The target is Holliday junction resolvase.

Target sequence: MKILSLDLSTKSSGYAVFEDEKLIDYGVIKSTDEDLLVRGNYMAEFVRLLCEKYGKFDLVGIEELKVLSNQATLVKLAQVQGMVLRELKDQEVKFVMPTVWRKKFKLNGKRADAKAKAIELCGELGYEVECDDDAEAILLGIYFQKGLTRKP

Starting binder: VKASDVYSEPVRLEMARYFAMDHMLDKFAGQPGDPAYQRIAAELAAILAEHPLFELFREDYRRGWSTRIPQ

Folding the sequences together gives this model.
Amino acid sequence: MKILSLDLSTKSSGYAVFEDEKLIDYGVIKSTDEDLLVRGNYMAEFVRLLCEKYGKFDLVGIEELKVLSNQATLVKLAQVQGMVLRELKDQEVKFVMPTVWRKKFKLNGKRADAKAKAIELCGELGYEVECDDDAEAILLGIYFQKGLTRKP
Amino acid sequence: VKASDVYSEPVRLEMARYFAMDHMLDKFAGQPGDPAYQRIAAELAAILAEHPLFELFREDYRRGWSTRIPQ
Repeated sequence: MKILSLDLSTKSSGYAVFEDEKLIDYGVIKSTDEDLLVRGNYMAEFVRLLCEKYGKFDLVGIEELKVLSNQATLVKLAQVQGMVLRELKDQEVKFVMPTVWRKKFKLNGKRADAKAKAIELCGELGYEVECDDDAEAILLGIYFQKGLTRKP
Repeated sequence: VKASDVYSEPVRLEMARYFAMDHMLDKFAGQPGDPAYQRIAAELAAILAEHPLFELFREDYRRGWSTRIPQ
């Protein structure tokens, strides 16, 4: 049972790979290029290479785009998601709304508190994280993994 | 100096591909016989031969990263 989780953004995305309930790879996918096309293609290429390294996942779980007051930001997020999804055409992909998975971990409060809590939870699980990006990707992967183990 | 000050968008797209592959090779530690590793390493070497100065931007692609394979 292999799962890839993705917490996509326009500059710094998180990922986590689980195999048989073990976290086997995780981190942050970041590019500082000023152009979204270059940053998005970097993220998409990295995701393609994850699929090449780990083979077919039983599930690729992605945080769904939420409605934002800033349409320009939402469009950019959708463009990055589209570039990444192109590389996942042979994978089983599922989305989850942020409010759904964050509630399971009590991350549905103020943003600063949620970031600190995500890092704290990963530390309690024994995982070293650099920031909230990789921490949230790990927790997102745990959310999807619990969904698969409860399916029957 | 930013890559956009030196390179056009098509070249920076190639640089992005280069550093994604470079990052992925770090995850194959101890697995050089893997066919995926061999394909990535060969392509990385070909890109570097064409663009040896891409290495000047390595730290830009590594700054702020965290990537781990749990022990």

Every structure and binding effect described here is computed, not measured.

## Variant 1

Is F19Y/R68M a gain, a loss or neutral for binding?

Prediction: Neutral. R68, in the binder's tail loop, gives up salt bridges to target E128 and E130 and a backbone hydrogen bond to Y26, while methionine only grazes target V28. Position 19 brushes target Y42 with either ring. The arginine's contacts seem dispensable, and the starting design stays.

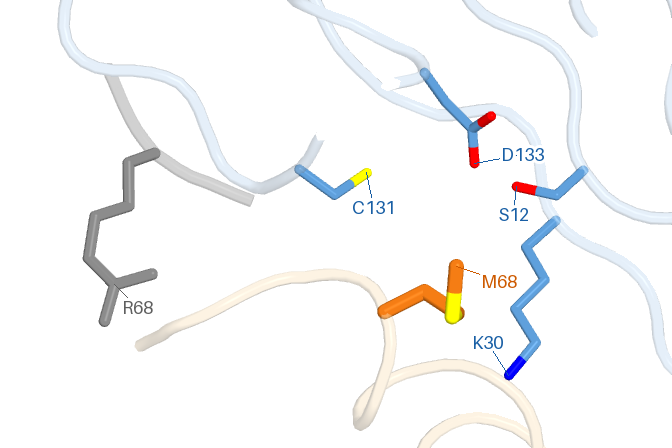
R68M near target S12, K30, C131 and D133, with the old binder overlaid on the new pose: old side chain gray, new orange, target blue. Here and below, any dashes link polar atoms that lie close in one sampled model; the text follows the consensus of the predictions, so the two can differ.

## Variant 2

Would the binder bind better or worse after A20V/R68M?

Prediction: Much worse. A20, on the binder's first helix, nestles against target Y42, E45 and F46, and valine also reaches L49. M68 again loses the salt bridges. Since variant 1 tolerates R68M, the likelier culprit is a branched valine crowding a snug site.

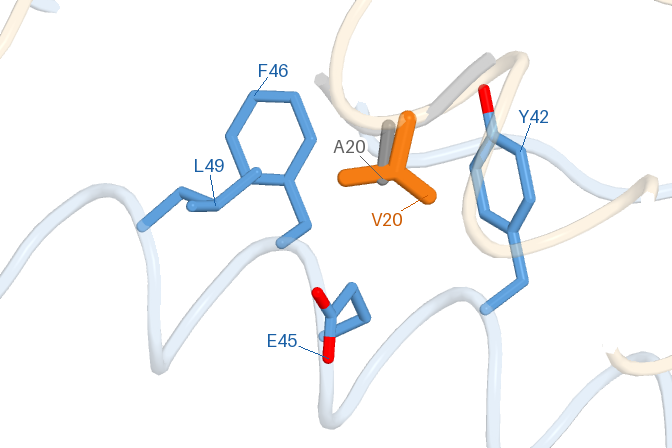
A20V with target Y42, E45, F46 and L49.

## Variant 3

Following L13V/K27F/Y61L/R68G, how does the binder compare with the starting design?

Prediction: It binds far worse. Phenylalanine at 27 keeps contact with target F46 but loses lysine's salt bridge to D25 and hydrogen bonds to Y15 and K53. The shorter V13 lets go of target L37, L61 leaves Y42, and G68 loses the salt bridges. Any of these could contribute.

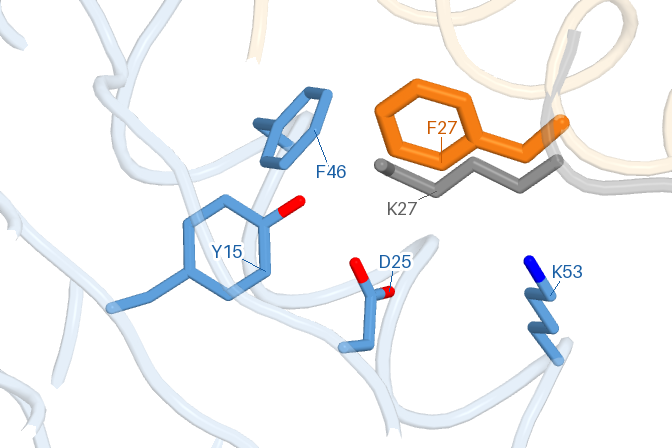
K27F with target Y15, D25, F46 and K53.

## Variant 4

Could E9L/R68P cost the binder some of its grip?

Prediction: No, the grip stays about the same. Leucine removes a negative charge beside target D35 and rests against L37, while P68 makes no lasting contact. The effects may cancel, or both may be small. Neither mutation is kept.

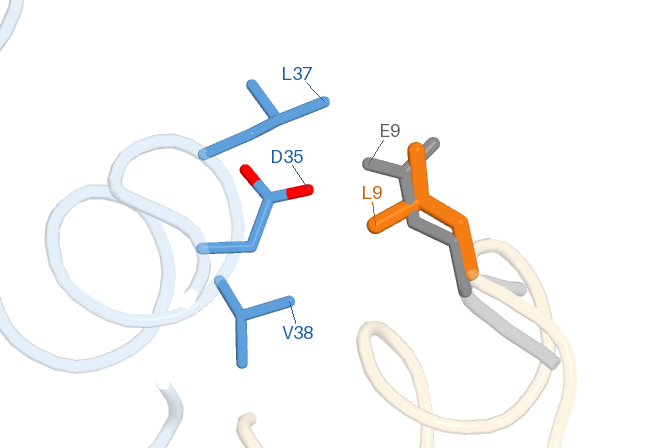
E9L with target D35, L37 and V38.

## Variant 5

Does E9R/H23M count as a gain, a loss or neutral?

Prediction: Gain. Arginine at the start of the first helix turns a like-charge pairing with target D35 into a salt bridge and also leans on L37. M23 loses histidine's contact with target F46 and only skims Y42. The charge reversal is a plausible cause, though not isolated. Both mutations carry forward.

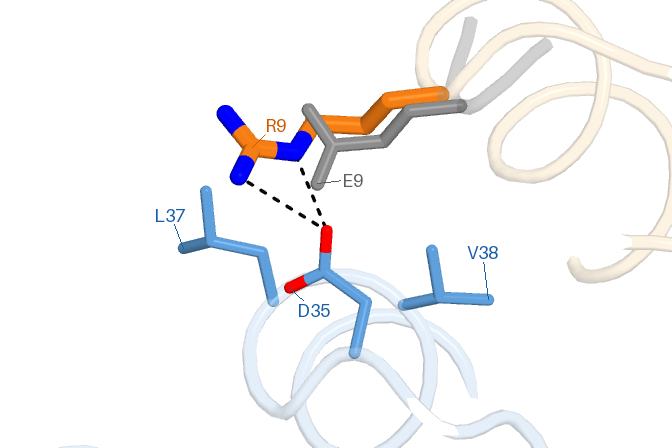
E9R with target D35, L37 and V38.

## Variant 6

Would the binder fare better or worse with M24F/S66P?

Prediction: Worse than variant 5, the best design so far. F24 keeps methionine's contacts with target F46, L49 and L50 and adds K53, but binder K27 loses its hold on K53. Proline at 66 has no amide hydrogen, and the backbone bond to target V28 disappears. Either the rigid ring or the lost bond could be responsible.

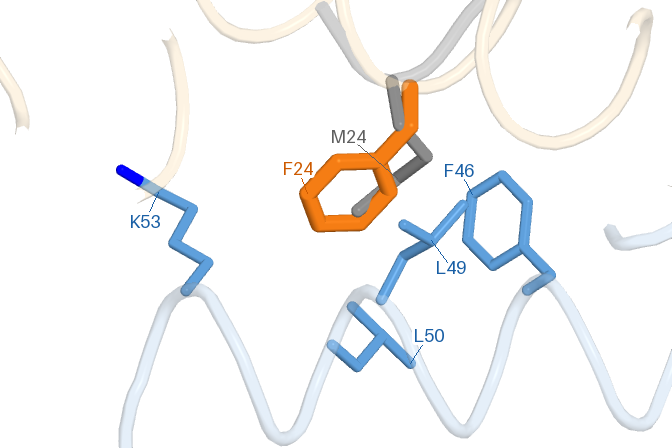
M24F with target F46, L49, L50 and K53.

## Variant 7

With A16G/R17K/M21F/Y61K, how does binding compare with the best design so far?

Prediction: It is far weaker. K17 and F21 preserve contacts with target E45 and L49, respectively. Target Y42, however, loses most of its contact with position 16 and all steady contact with 61. Uncovering that ring may be costly, and glycine also tends to destabilize helices.

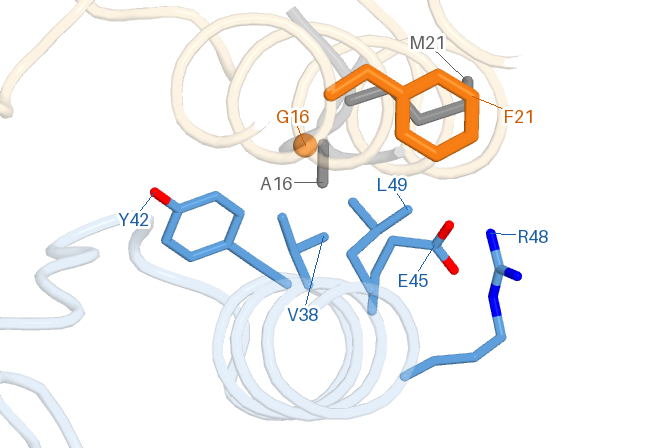
M21F and A16G with target V38, Y42, E45, R48 and L49.

## Variant 8

Might V1M/M21K/M23H/F28H loosen the binder's hold?

Prediction: No, the hold tightens. K21 still lies against target L49 and adds a salt bridge to E45, despite the positive R48 nearby. The restored H23 hydrogen-bonds to target Y42 and regains F46. H28 stays against target K53 and gains a hydrogen bond to D25. Position 1 remains off the interface.

These side chains combine packing with polar bonds, which probably suits a surface mixing greasy and charged groups. All four mutations carry forward.

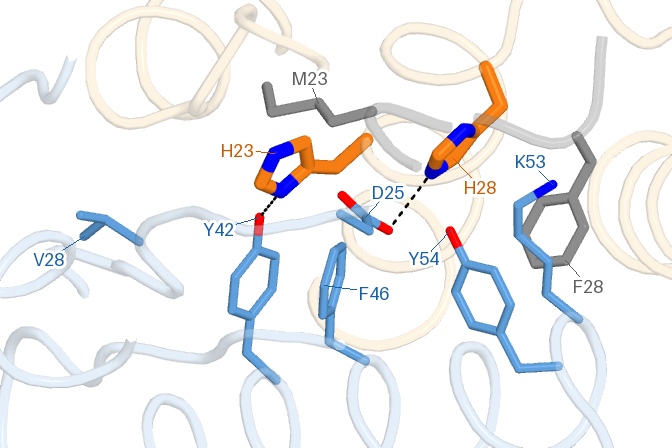
F28H and M23H with target D25, V28, Y42, F46, K53 and Y54, the old binder overlaid on the new pose.

## Variant 9

Which label fits M24F/Q31E/P70R: gain, loss or neutral?

Prediction: Loss, relative to variant 8. E31 turns a hydrogen bond with target K53 into a salt bridge, and F24 again reaches K53. But R70 abandons proline's resting place on the target strand from L23 to Y26. That lost packing, or the bulkier F24, may outweigh the new charge pair.

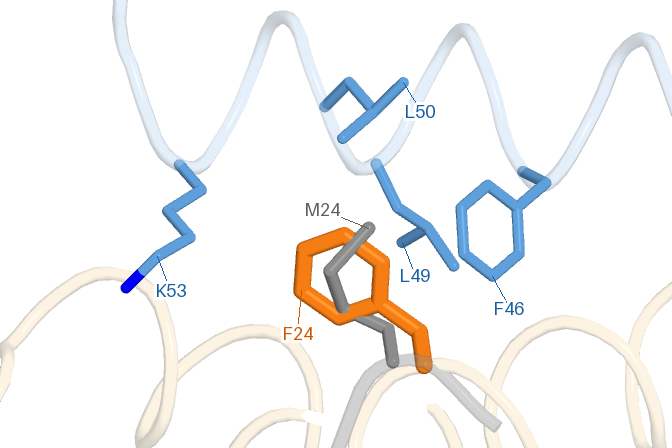
M24F with target F46, L49, L50 and K53.

## Variant 10

Would the binder bind better or worse with H28F/Y61E/S66T/T67S?

Prediction: Much worse, and the binder cannot be placed reliably, so its new contacts are unknown. The mutations remove the histidine that bonds to target D25 and the tyrosine that lies against Y42, and alter the loop beside target G27 and E130. Earlier designs manage with F28, which casts more suspicion on Y61E.

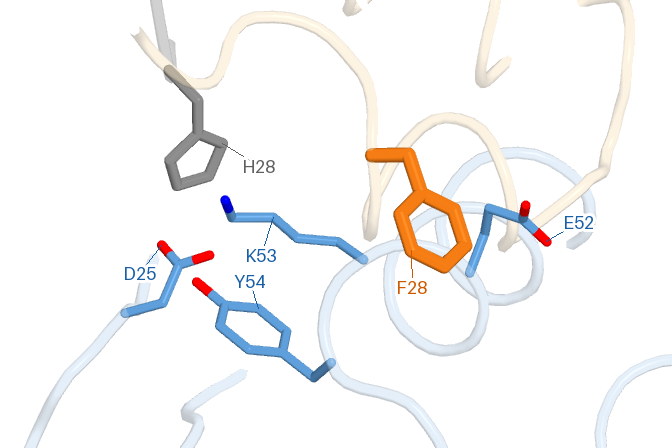
H28F with target D25, E52, K53 and Y54, the variant overlaid on the earlier pose.

## Variant 11

After V11T/E14L/W65R, how does the binder compare with the best design so far?

Prediction: It binds better. Positions 11 and 14 make no lasting target contact before or after. R65 loses tryptophan's hydrogen bond to target Y42, while binder H23 now lies against that ring. The contacts do not clearly explain the improvement. All three mutations carry forward.

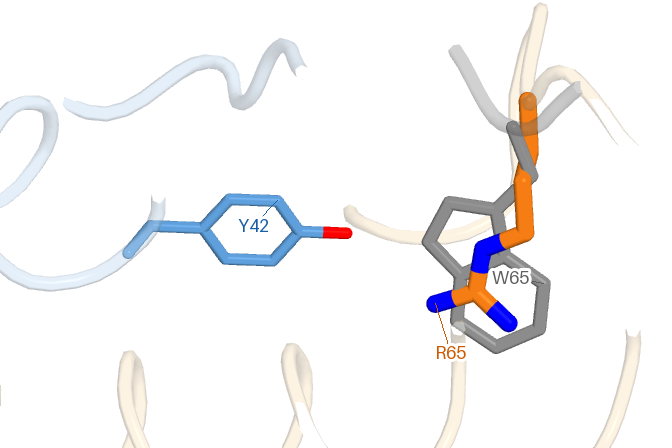
W65R with target Y42.

## Variant 12

Could R12N/A16R/T67Y weaken the grip?

Prediction: Yes, greatly compared with variant 11, and no trustworthy pose emerges. R12N removes the positive charge that pairs with target D33 and D35. A16R puts a long side chain where a methyl group fits against target V38 and Y42. Both look more damaging than replacing T67, which has no steady contact.

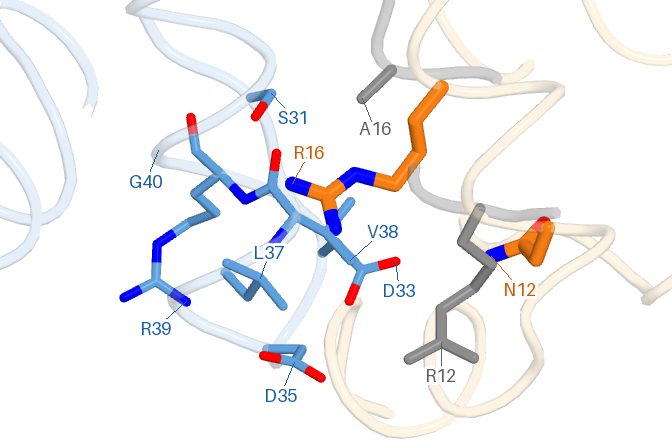
R12N and A16R with target S31, D33, D35, L37, V38, R39 and G40, the variant overlaid on the earlier pose.

## Variant 13

Is R9E/Q71E a gain, a loss or neutral?

Prediction: Neutral. E9 gives up the salt bridge to target D35 and the contact with L37, and the binder's last residue loses a glancing touch on target K22. This tempers the reading of variant 5: R9 is not essential here, perhaps because binder R12 still pairs with D35. Neither mutation is kept.

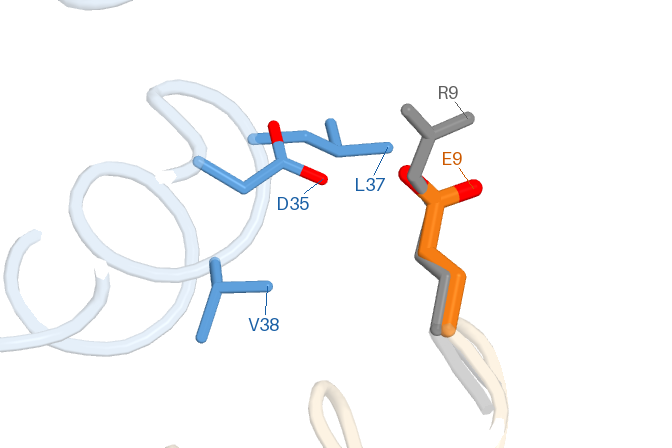
R9E with target D35, L37 and V38.

## Variant 14

Does the binder do better or worse after A20W/M24F?

Prediction: Much worse. W20 extends beyond target Y42 and E45 to I29, F46 and L49, and F24 adds K53. Yet along the same helix, R12 loses target V38, L13 loses L37, and K21 loses its salt bridge to E45. The large rings probably wedge the helix out of its seat.

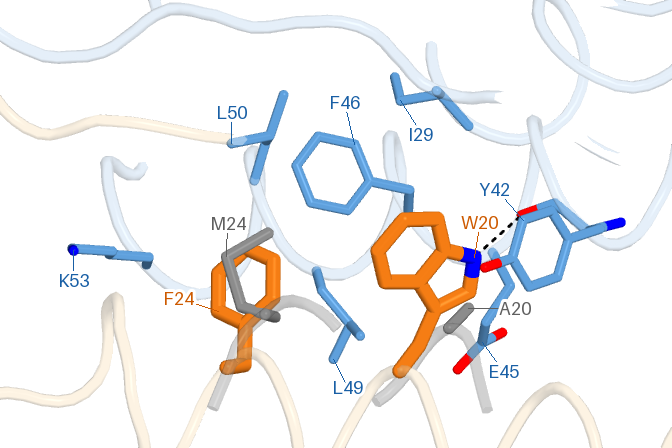
A20W and M24F with target I29, Y42, E45, F46, L49, L50 and K53.

## Variant 15

Following R17Y/K27I, how does binding compare with the best design so far?

Prediction: It is far weaker. Y17 keeps contact with target E45 and adds a hydrogen bond to N41. I27 touches target F46 but cannot reproduce lysine's salt bridge to D25 or hydrogen bond to the Y26 backbone. Together with variant 3, this suggests that hydrophobic contact is a poor substitute for those bonds.

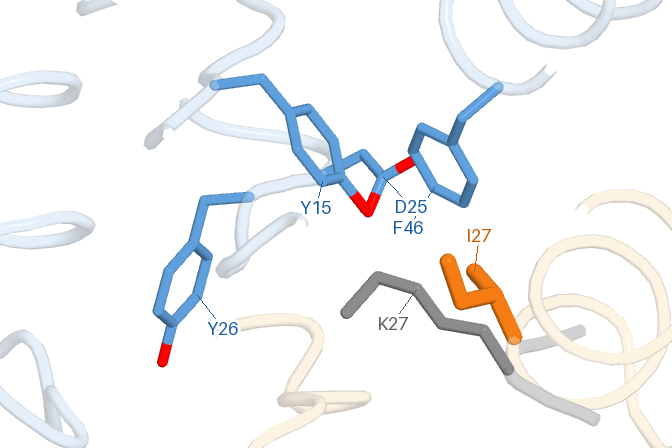
K27I with target Y15, D25, Y26 and F46.

## Variant 16

Could F19I/R39K/Y61W cost the binder some grip?

Prediction: Yes, a great deal. K39 keeps the salt bridge to target E52, and I19 moves against Y42. But W61 loses tyrosine's contacts with target S31 and Y42, and binder H23 stops packing against Y42. Even another aromatic seems unable to fill Y61's role, though its effect is not isolated.

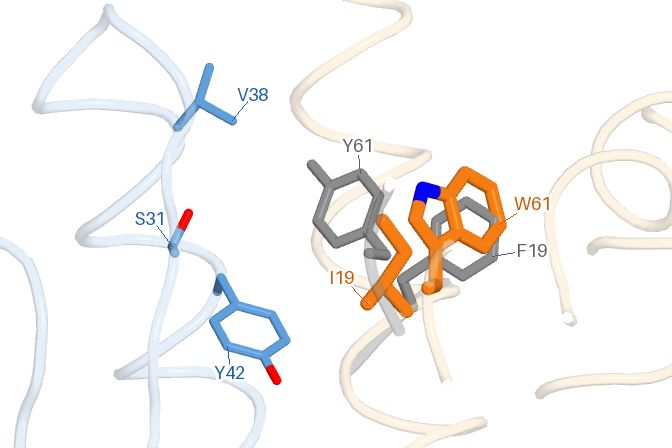
Y61W and F19I with target S31, V38 and Y42.

## What this target wants

The best design overall is variant 11, predicted to bind far better than the start. It carries V1M/E9R/V11T/E14L/M21K/F28H/W65R.

Final binder: MKASDVYSRPTRLLMARYFAKDHMLDKHAGQPGDPAYQRIAAELAAILAEHPLFELFREDYRRGRSTRIPQ

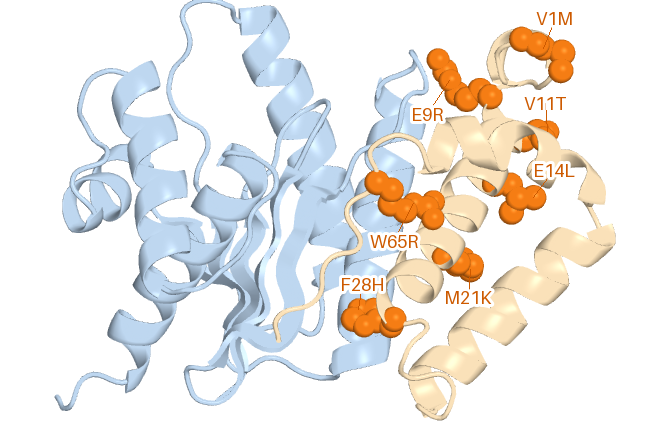
The final complex, target pale blue and binder pale orange, with side chains that differ from the start as orange spheres.

The predictions favor a first helix fitted closely to the target helix spanning L37 to K53. On the binder, that means leucine at 13, small alanines at 16 and 20, and flexible methionine at 24 against target F46, L49 and L50. Binder H23 and Y61 meet target Y42, and every variant replacing Y61 is predicted to bind far worse.

Around this core, the predictions favor positive side chains facing the target's acids: binder R12 with D33 and D35, K21 with E45, and K27 with D25, joined by a hydrogen bond from H28. Binder R9 and R68 appear more negotiable.

The changes to avoid, by these predictions, are extra bulk at 16, 20 or 24, glycine at 16, a hydrophobic residue at 27, and losing R12 or Y61. Because mutations always come in groups here, each of these preferences remains an inference.